Client: The target is PTS transporter subunit EIIB from Schaalia sp. 19OD2882.

Target sequence: MAMAFVDALGGPKNLEDVEPCVLRIRVEVADPALVDEKGLRITGVLAVVRSRSIVQVVAGPPSDGIAEEMIALLERAGQEGAQESGRWTRTQECLPLSSADTGPS

Starting minibinder: SEKEEILEVLKDLIEKLEKIKEEEFEKIIDEKIKKHKGNKMATAVLKDVKSIVKELDAKDALIMIKAMYKAVKNAN

This is the structural model for those sequences.
Amino acid sequence: MAMAFVDALGGPKNLEDVEPCVLRIRVEVADPALVDEKGLRITGVLAVVRSRSIVQVVAGPPSDGIAEEMIALLERAGQEGAQESGRWTRTQECLPLSSADTGPS
Amino acid sequence: SEKEEILEVLKDLIEKLEKIKEEEFEKIIDEKIKKHKGNKMATAVLKDVKSIVKELDAKDALIMIKAMYKAVKNAN
Repeated sequence: MAMAFVDALGGPKNLEDVEPCVLRIRVEVADPALVDEKGLRITGVLAVVRSRSIVQVVAGPPSDGIAEEMIALLERAGQEGAQESGRWTRTQECLPLSSADTGPS
Repeated sequence: SEKEEILEVLKDLIEKLEKIKEEEFEKIIDEKIKKHKGNKMATAVLKDVKSIVKELDAKDALIMIKAMYKAVKNAN
């Protein structure tokens, strides 16, 4: 799934940022014209929404695992171009929190 | 129950998004964040919806929020 997203988003060089956001993956692309929206609408994807250079994919709870795989693919592909250590790895601001019953209810 | 709380919140926001002006909708989100602060995933989702409605028009925001509802409903 992650490889299909990278390809549909215009390939690894077109992905500027990948961020898991709770139930969705937020991707910033360099050139929005390269995005193949139909390629993103595969099994497990509930919606795709685009705004300027931001493409958001609602994949539900698997979103953070998919985003991690996408980041790994970007690191491998970007080693020749501009990739430095870890810059394109995940951000943690939108990761789902397992907030079991910390309170009484 | 946490899942059901998130579903209830998202369903209410979906129903209201088409009918309510953006400014009023954001106030409703803020009220729900306070009401649901004991559920960290619900508050994270609410904050995310607030960001979504600021970046997208109502039509695209509705599409995304409906998808988030389905995603939570299908999760275990």

Consultant: All structures and binding effects here are computed rather than measured, so they may be mistaken.

Client: What does M64D do to the binder?

Consultant: Predicted binding is reduced. In helix 4, M64 rests against the target's V49 and Q56, whereas the aspartate variant cannot be placed reliably. A short, charged side chain probably suits this partly nonpolar surface poorly.

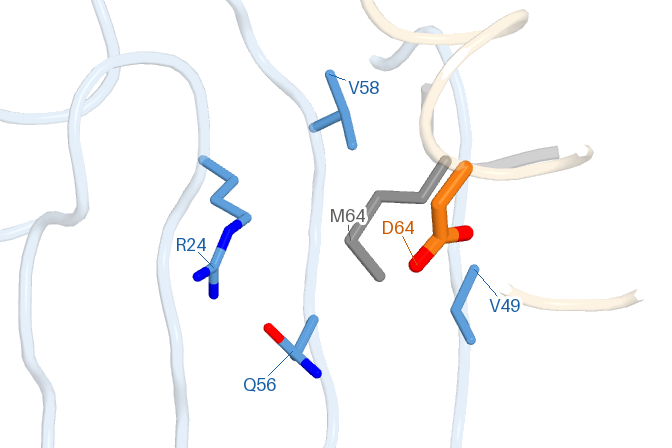
M64D laid onto the parent's pose, with the old side chain gray, the new one orange, and target R24, V49, Q56 and V58 blue. Each close-up shows one of several predicted models, with close polar atoms joined by dashes; the description keeps to bonds found in a majority of the models.

Client: And E55D, in helix 3?

Consultant: Computed binding is essentially unchanged. E55 only grazes target R26, S51 and Q56, and the shorter aspartate keeps both the charge and a faint contact with R26.

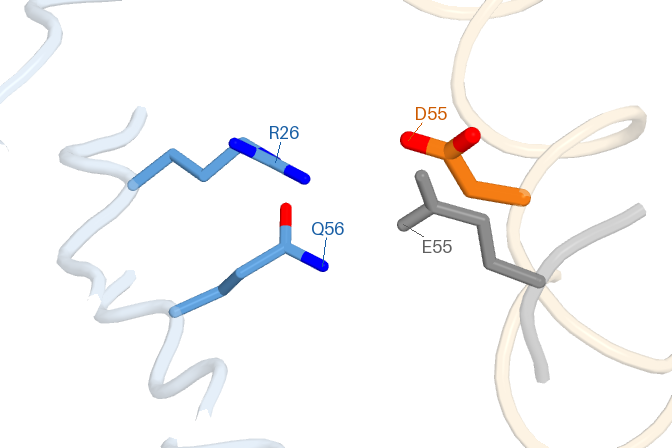
E55D beside target R26 and Q56.

Client: What about K40Y?

Consultant: Predicted binding stays level. K40, in helix 3, brushes target L97 and S99, and tyrosine finds no lasting partner. Binder M64 picks up target R24, to no evident benefit.

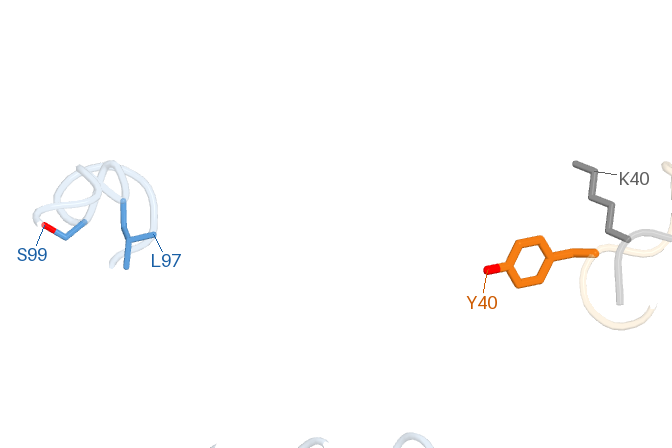
K40Y with target L97 and S99.

Client: And K40R?

Consultant: Again, computed binding hardly moves. Arginine also lacks a stable contact, suggesting that this position contributes little. The pose shifts, bringing binder A44, D48 and M64 against target V22, C21 and R24 respectively, so added contacts need not mean a gain.

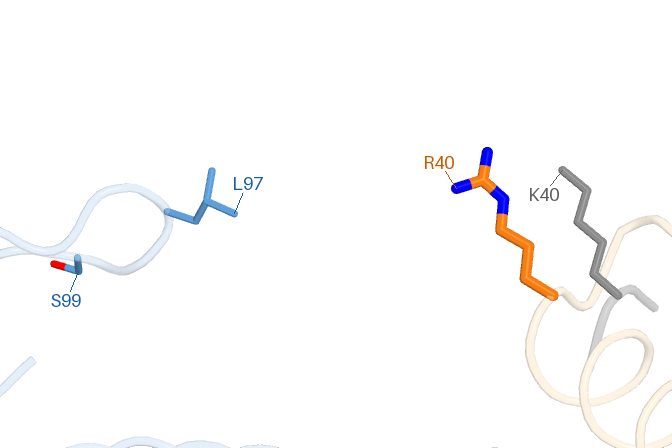
K40R with target L97 and S99.

Client: How do M41E and L56H fare together?

Consultant: They leave predicted binding about the same. M41E gives up a slight contact between helix 3 and target V22. In the loop, histidine keeps leucine's contact with target V49, adds target S51 and hydrogen-bonds to target Q56, as binder E55 now does too. Such bonds may only repay the cost of displacing water. Neither swap is kept.

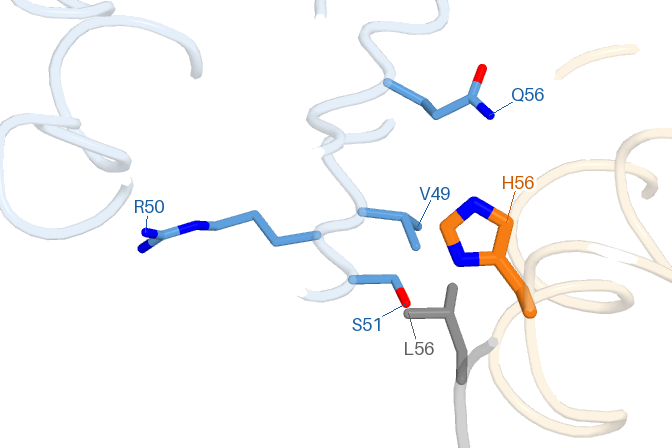
L56H among target V49, R50, S51 and Q56.

Client: What happens with A75G?

Consultant: There is no real change in computed binding. The loop alanine lies against target P61 and glycine lets go, so that contact looks dispensable.

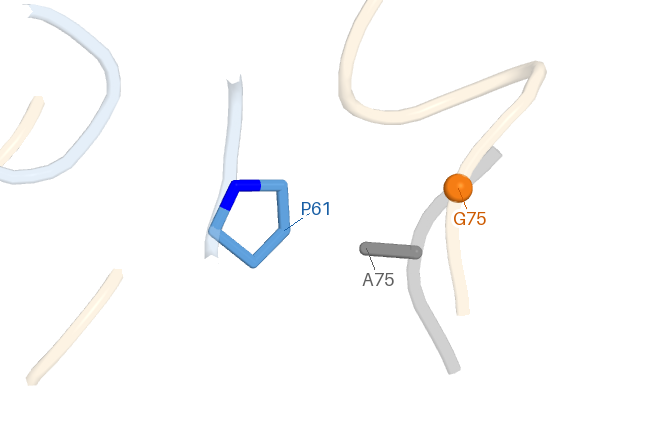
A75G near target P61.

Client: And N39D with D48L?

Consultant: Predicted binding is greatly reduced, and the starting design remains the parent. Loop residue N39 has no regular partner, but D48, in helix 3, forms a salt bridge with target R24, which leucine cannot do. That loss is the likelier cause, though the swaps come together and the variant has no trustworthy pose.

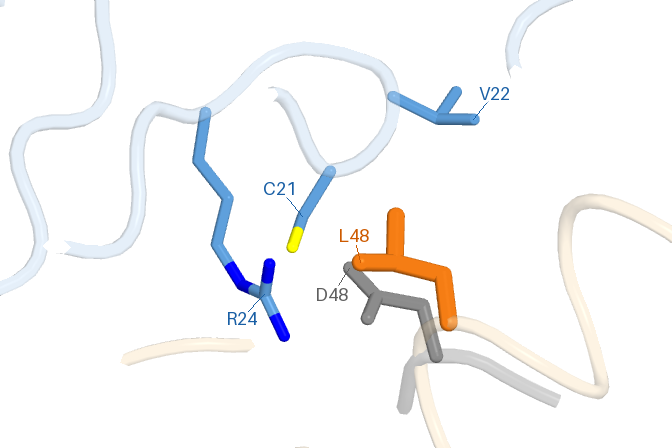
D48L with target C21, V22 and R24.

Client: What about K40N with S51R?

Consultant: Computed binding goes up sharply, and this variant becomes the parent, carrying both swaps. Binder N40 makes no lasting contact. In helix 3, however, R51 forms a salt bridge with target E19 where serine had no partner. Its reach and charge plausibly explain the gain, despite the nearby positive target residues R24 and R26, but this pair cannot prove it. The pose also shifts: binder M64 meets target R24, and binder L56 eases off target V49.

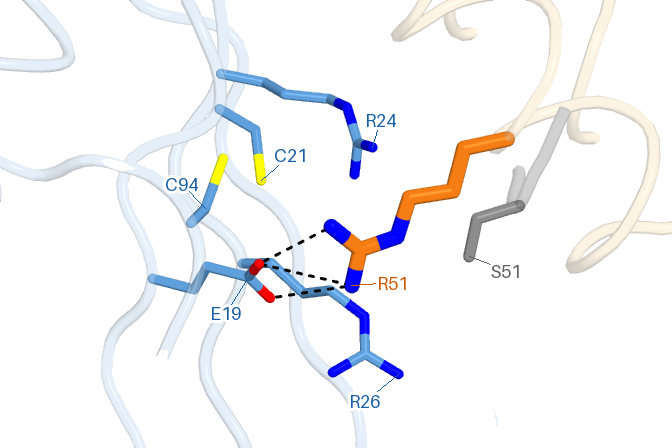
S51R amid target E19, C21, R24, R26 and C94.

Client: What does A67G do to that parent?

Consultant: Predicted binding is improved, so the swap joins the parent. In helix 4, alanine sits against target L46 and V58, while glycine only skims them and A47. Binder I63 gains target V49, and binder D48 gains target V22. Removing the methyl group may let the neighbouring residues settle closer.

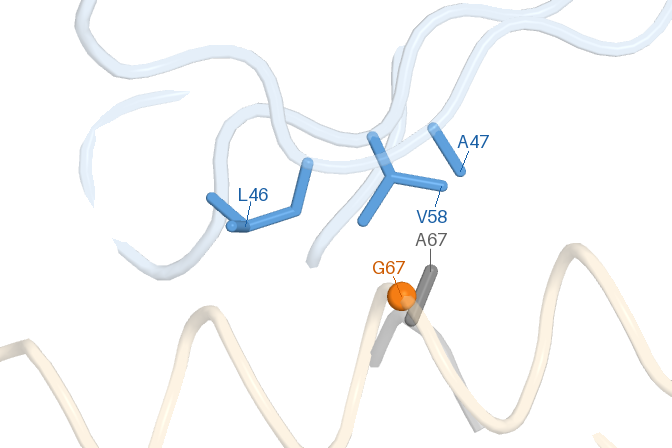
A67G facing target L46, A47 and V58.

Client: And M68D?

Consultant: Computed binding goes down steeply. M68, in helix 4, nestles against target L23 and V58, while aspartate reaches only L23. Putting a carboxylate against these hydrophobic side chains probably strips away its water without supplying a polar partner.

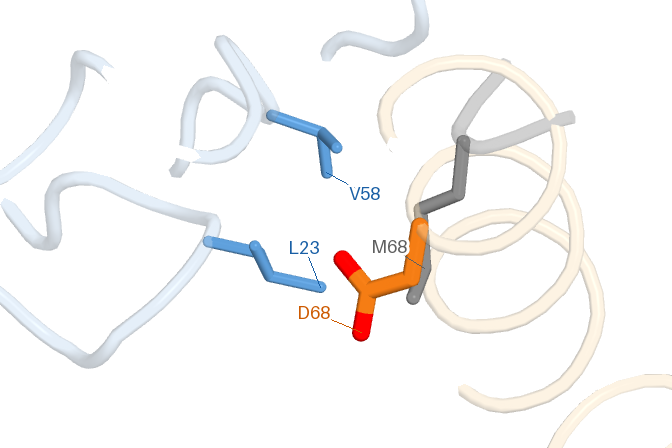
M68D beside target L23 and V58.

Client: What if M68D comes with K70Q?

Consultant: Predicted binding is again far below the parent's. D68 loses target V58 as before, while glutamine preserves lysine's contact from helix 4 to target L46. M68D alone suffices for a large loss, and K70Q does not rescue it.

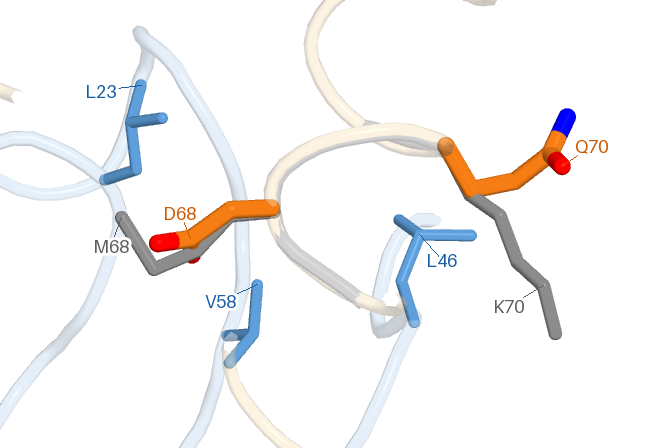
M68D and K70Q with target L23, L46 and V58.

Client: And K70Q with L56V?

Consultant: This pair reduces predicted binding. Q70 still meets target L46, but valine loses leucine's faint contact with target V49, and binder A44 and D48 come away from target V22. Other contacts form, so neither the cause nor the responsible swap is clear.

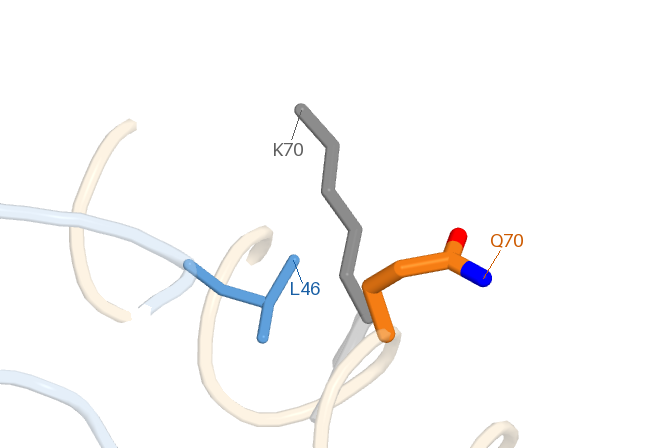
K70Q next to target L46.

Client: How does I52R fare?

Consultant: Computed binding goes down. I52, in helix 3, lies along target R24. Arginine instead lies against target R26 and forms a salt bridge with target E19, but brings more positive charge close to R24 and R26. Since the parent's R51 already pairs with E19, another arginine may offer too little to cover the repulsion. Binder A44 and V45 also lose target V22 and L23.

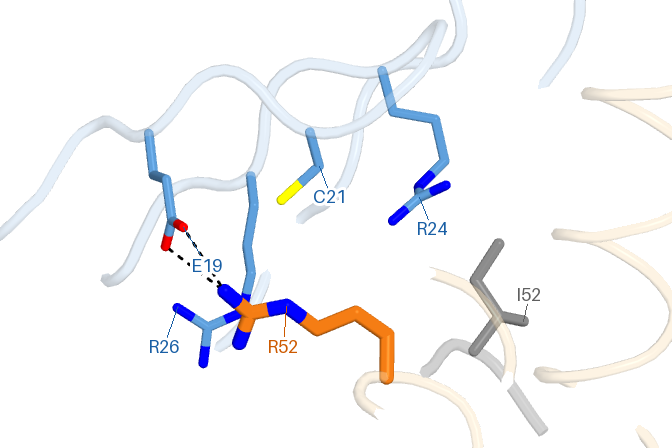
I52R among target E19, C21, R24 and R26.

Client: What about R51Q?

Consultant: The reduction in predicted binding is large. Neutral glutamine loses the salt bridge to target E19 and finds nothing in its place. This single swap supports the arginine as the source of the gain from K40N with S51R.

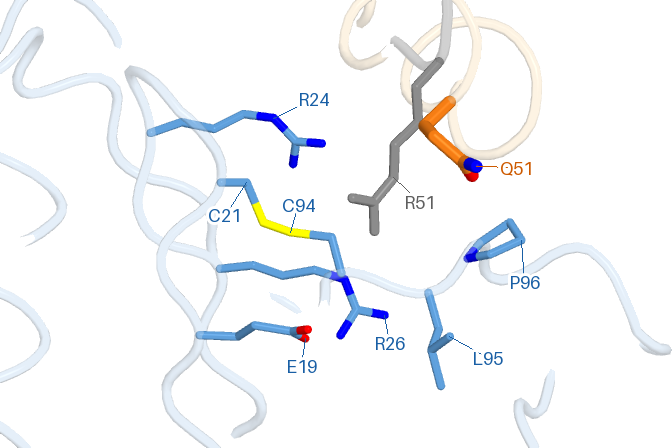
R51Q with target E19, C21, R24, R26, C94, L95 and P96.

Client: And D48S?

Consultant: Computed binding drops a long way. Aspartate touches target V22 and pairs with the charge of target R24. Serine hydrogen-bonds to R24 and to the backbone of target C21, but these bonds apparently cannot replace the salt bridge. That also fits the variant containing D48L.

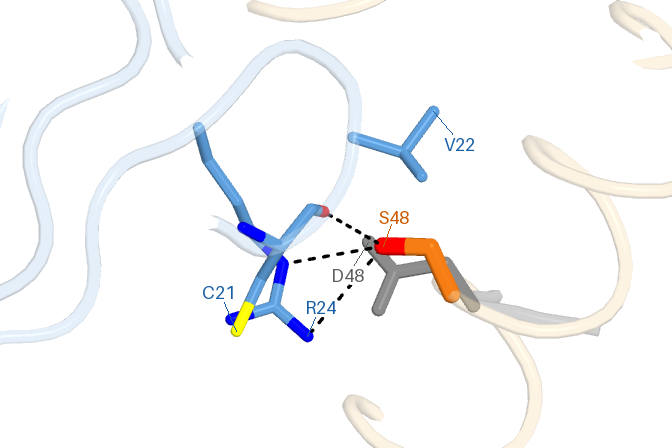
D48S beside target C21, V22 and R24.

Client: What does D60T do?

Consultant: Predicted binding is much reduced. D60, in helix 4, leans on target V49, which threonine scarcely reaches. Binder I63 also loses V49, and binder A44 and D48 lose target V22, although binder M41 gains it. Aspartate may help seat the helix, but the contacts do not fully explain so large a loss.

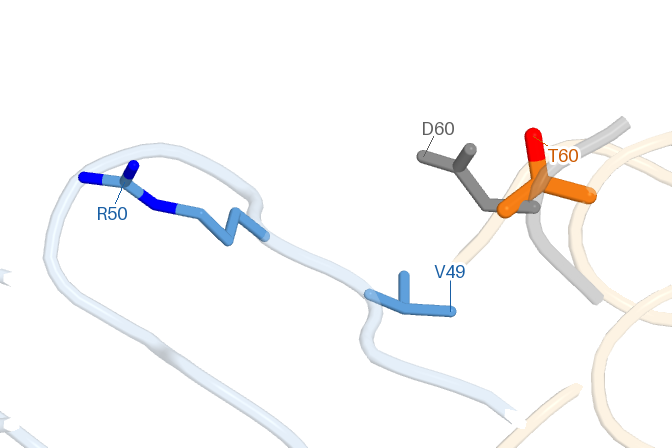
D60T near target V49 and R50.

Client: And A44I with M68D?

Consultant: Computed binding goes down heavily. In helix 3, the bulkier isoleucine makes less contact with target V22 than alanine does, and binder V45 loses target L23. D68 again keeps only L23. Because M68D is so costly alone, the effect of A44I remains unknown.

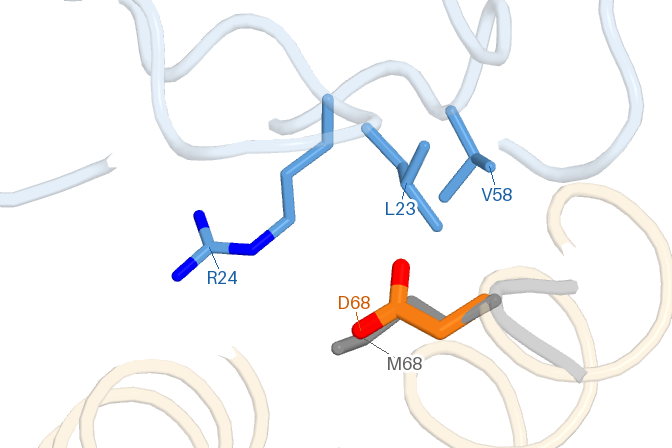
M68D with target L23, R24 and V58, the parent laid onto the variant's pose.

Client: Which design is best overall?

Consultant: The one carrying K40N, S51R and A67G. Its predicted binding is greatly improved over the start, and its interface is modelled with confidence.

Final sequence: SEKEEILEVLKDLIEKLEKIKEEEFEKIIDEKIKKHKGNNMATAVLKDVKRIVKELDAKDALIMIKGMYKAVKNAN

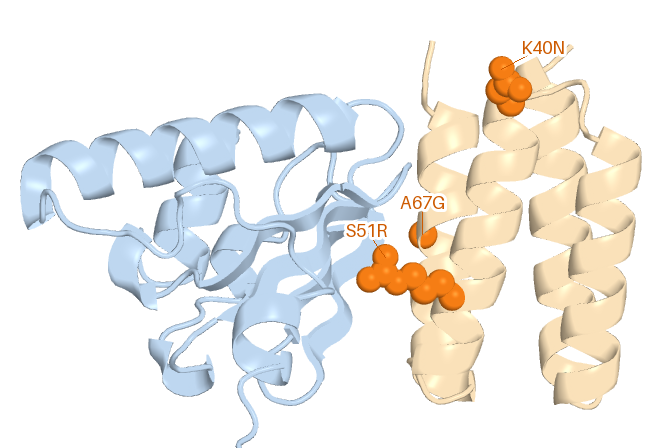
The final complex, with the target pale blue, the binder pale orange, and side chains that differ from the start as orange spheres.

Client: So what does this target want from a binder?

Consultant: The predictions favor matched charges along binder helix 3: aspartate at 48 for target R24 and arginine at 51 for target E19. Binder E55 also pairs with target R26 in the final model, while position 52 does better with isoleucine than with another arginine.

Along helix 4, they favor long, nonpolar methionines at 64, against target R24, V49 and Q56, and at 68, against target L23 and V58. Between them, glycine at 67 is preferred to alanine, and aspartate at 60 is preferred to threonine beside target V49. Binder positions 40 and 75 appear tolerant, at least in the starting design.

For predicted binding, avoid aspartate at either methionine site, further positive charge at 52, and neutral replacements for the salt bridges at 48 and 51, even when they can hydrogen-bond.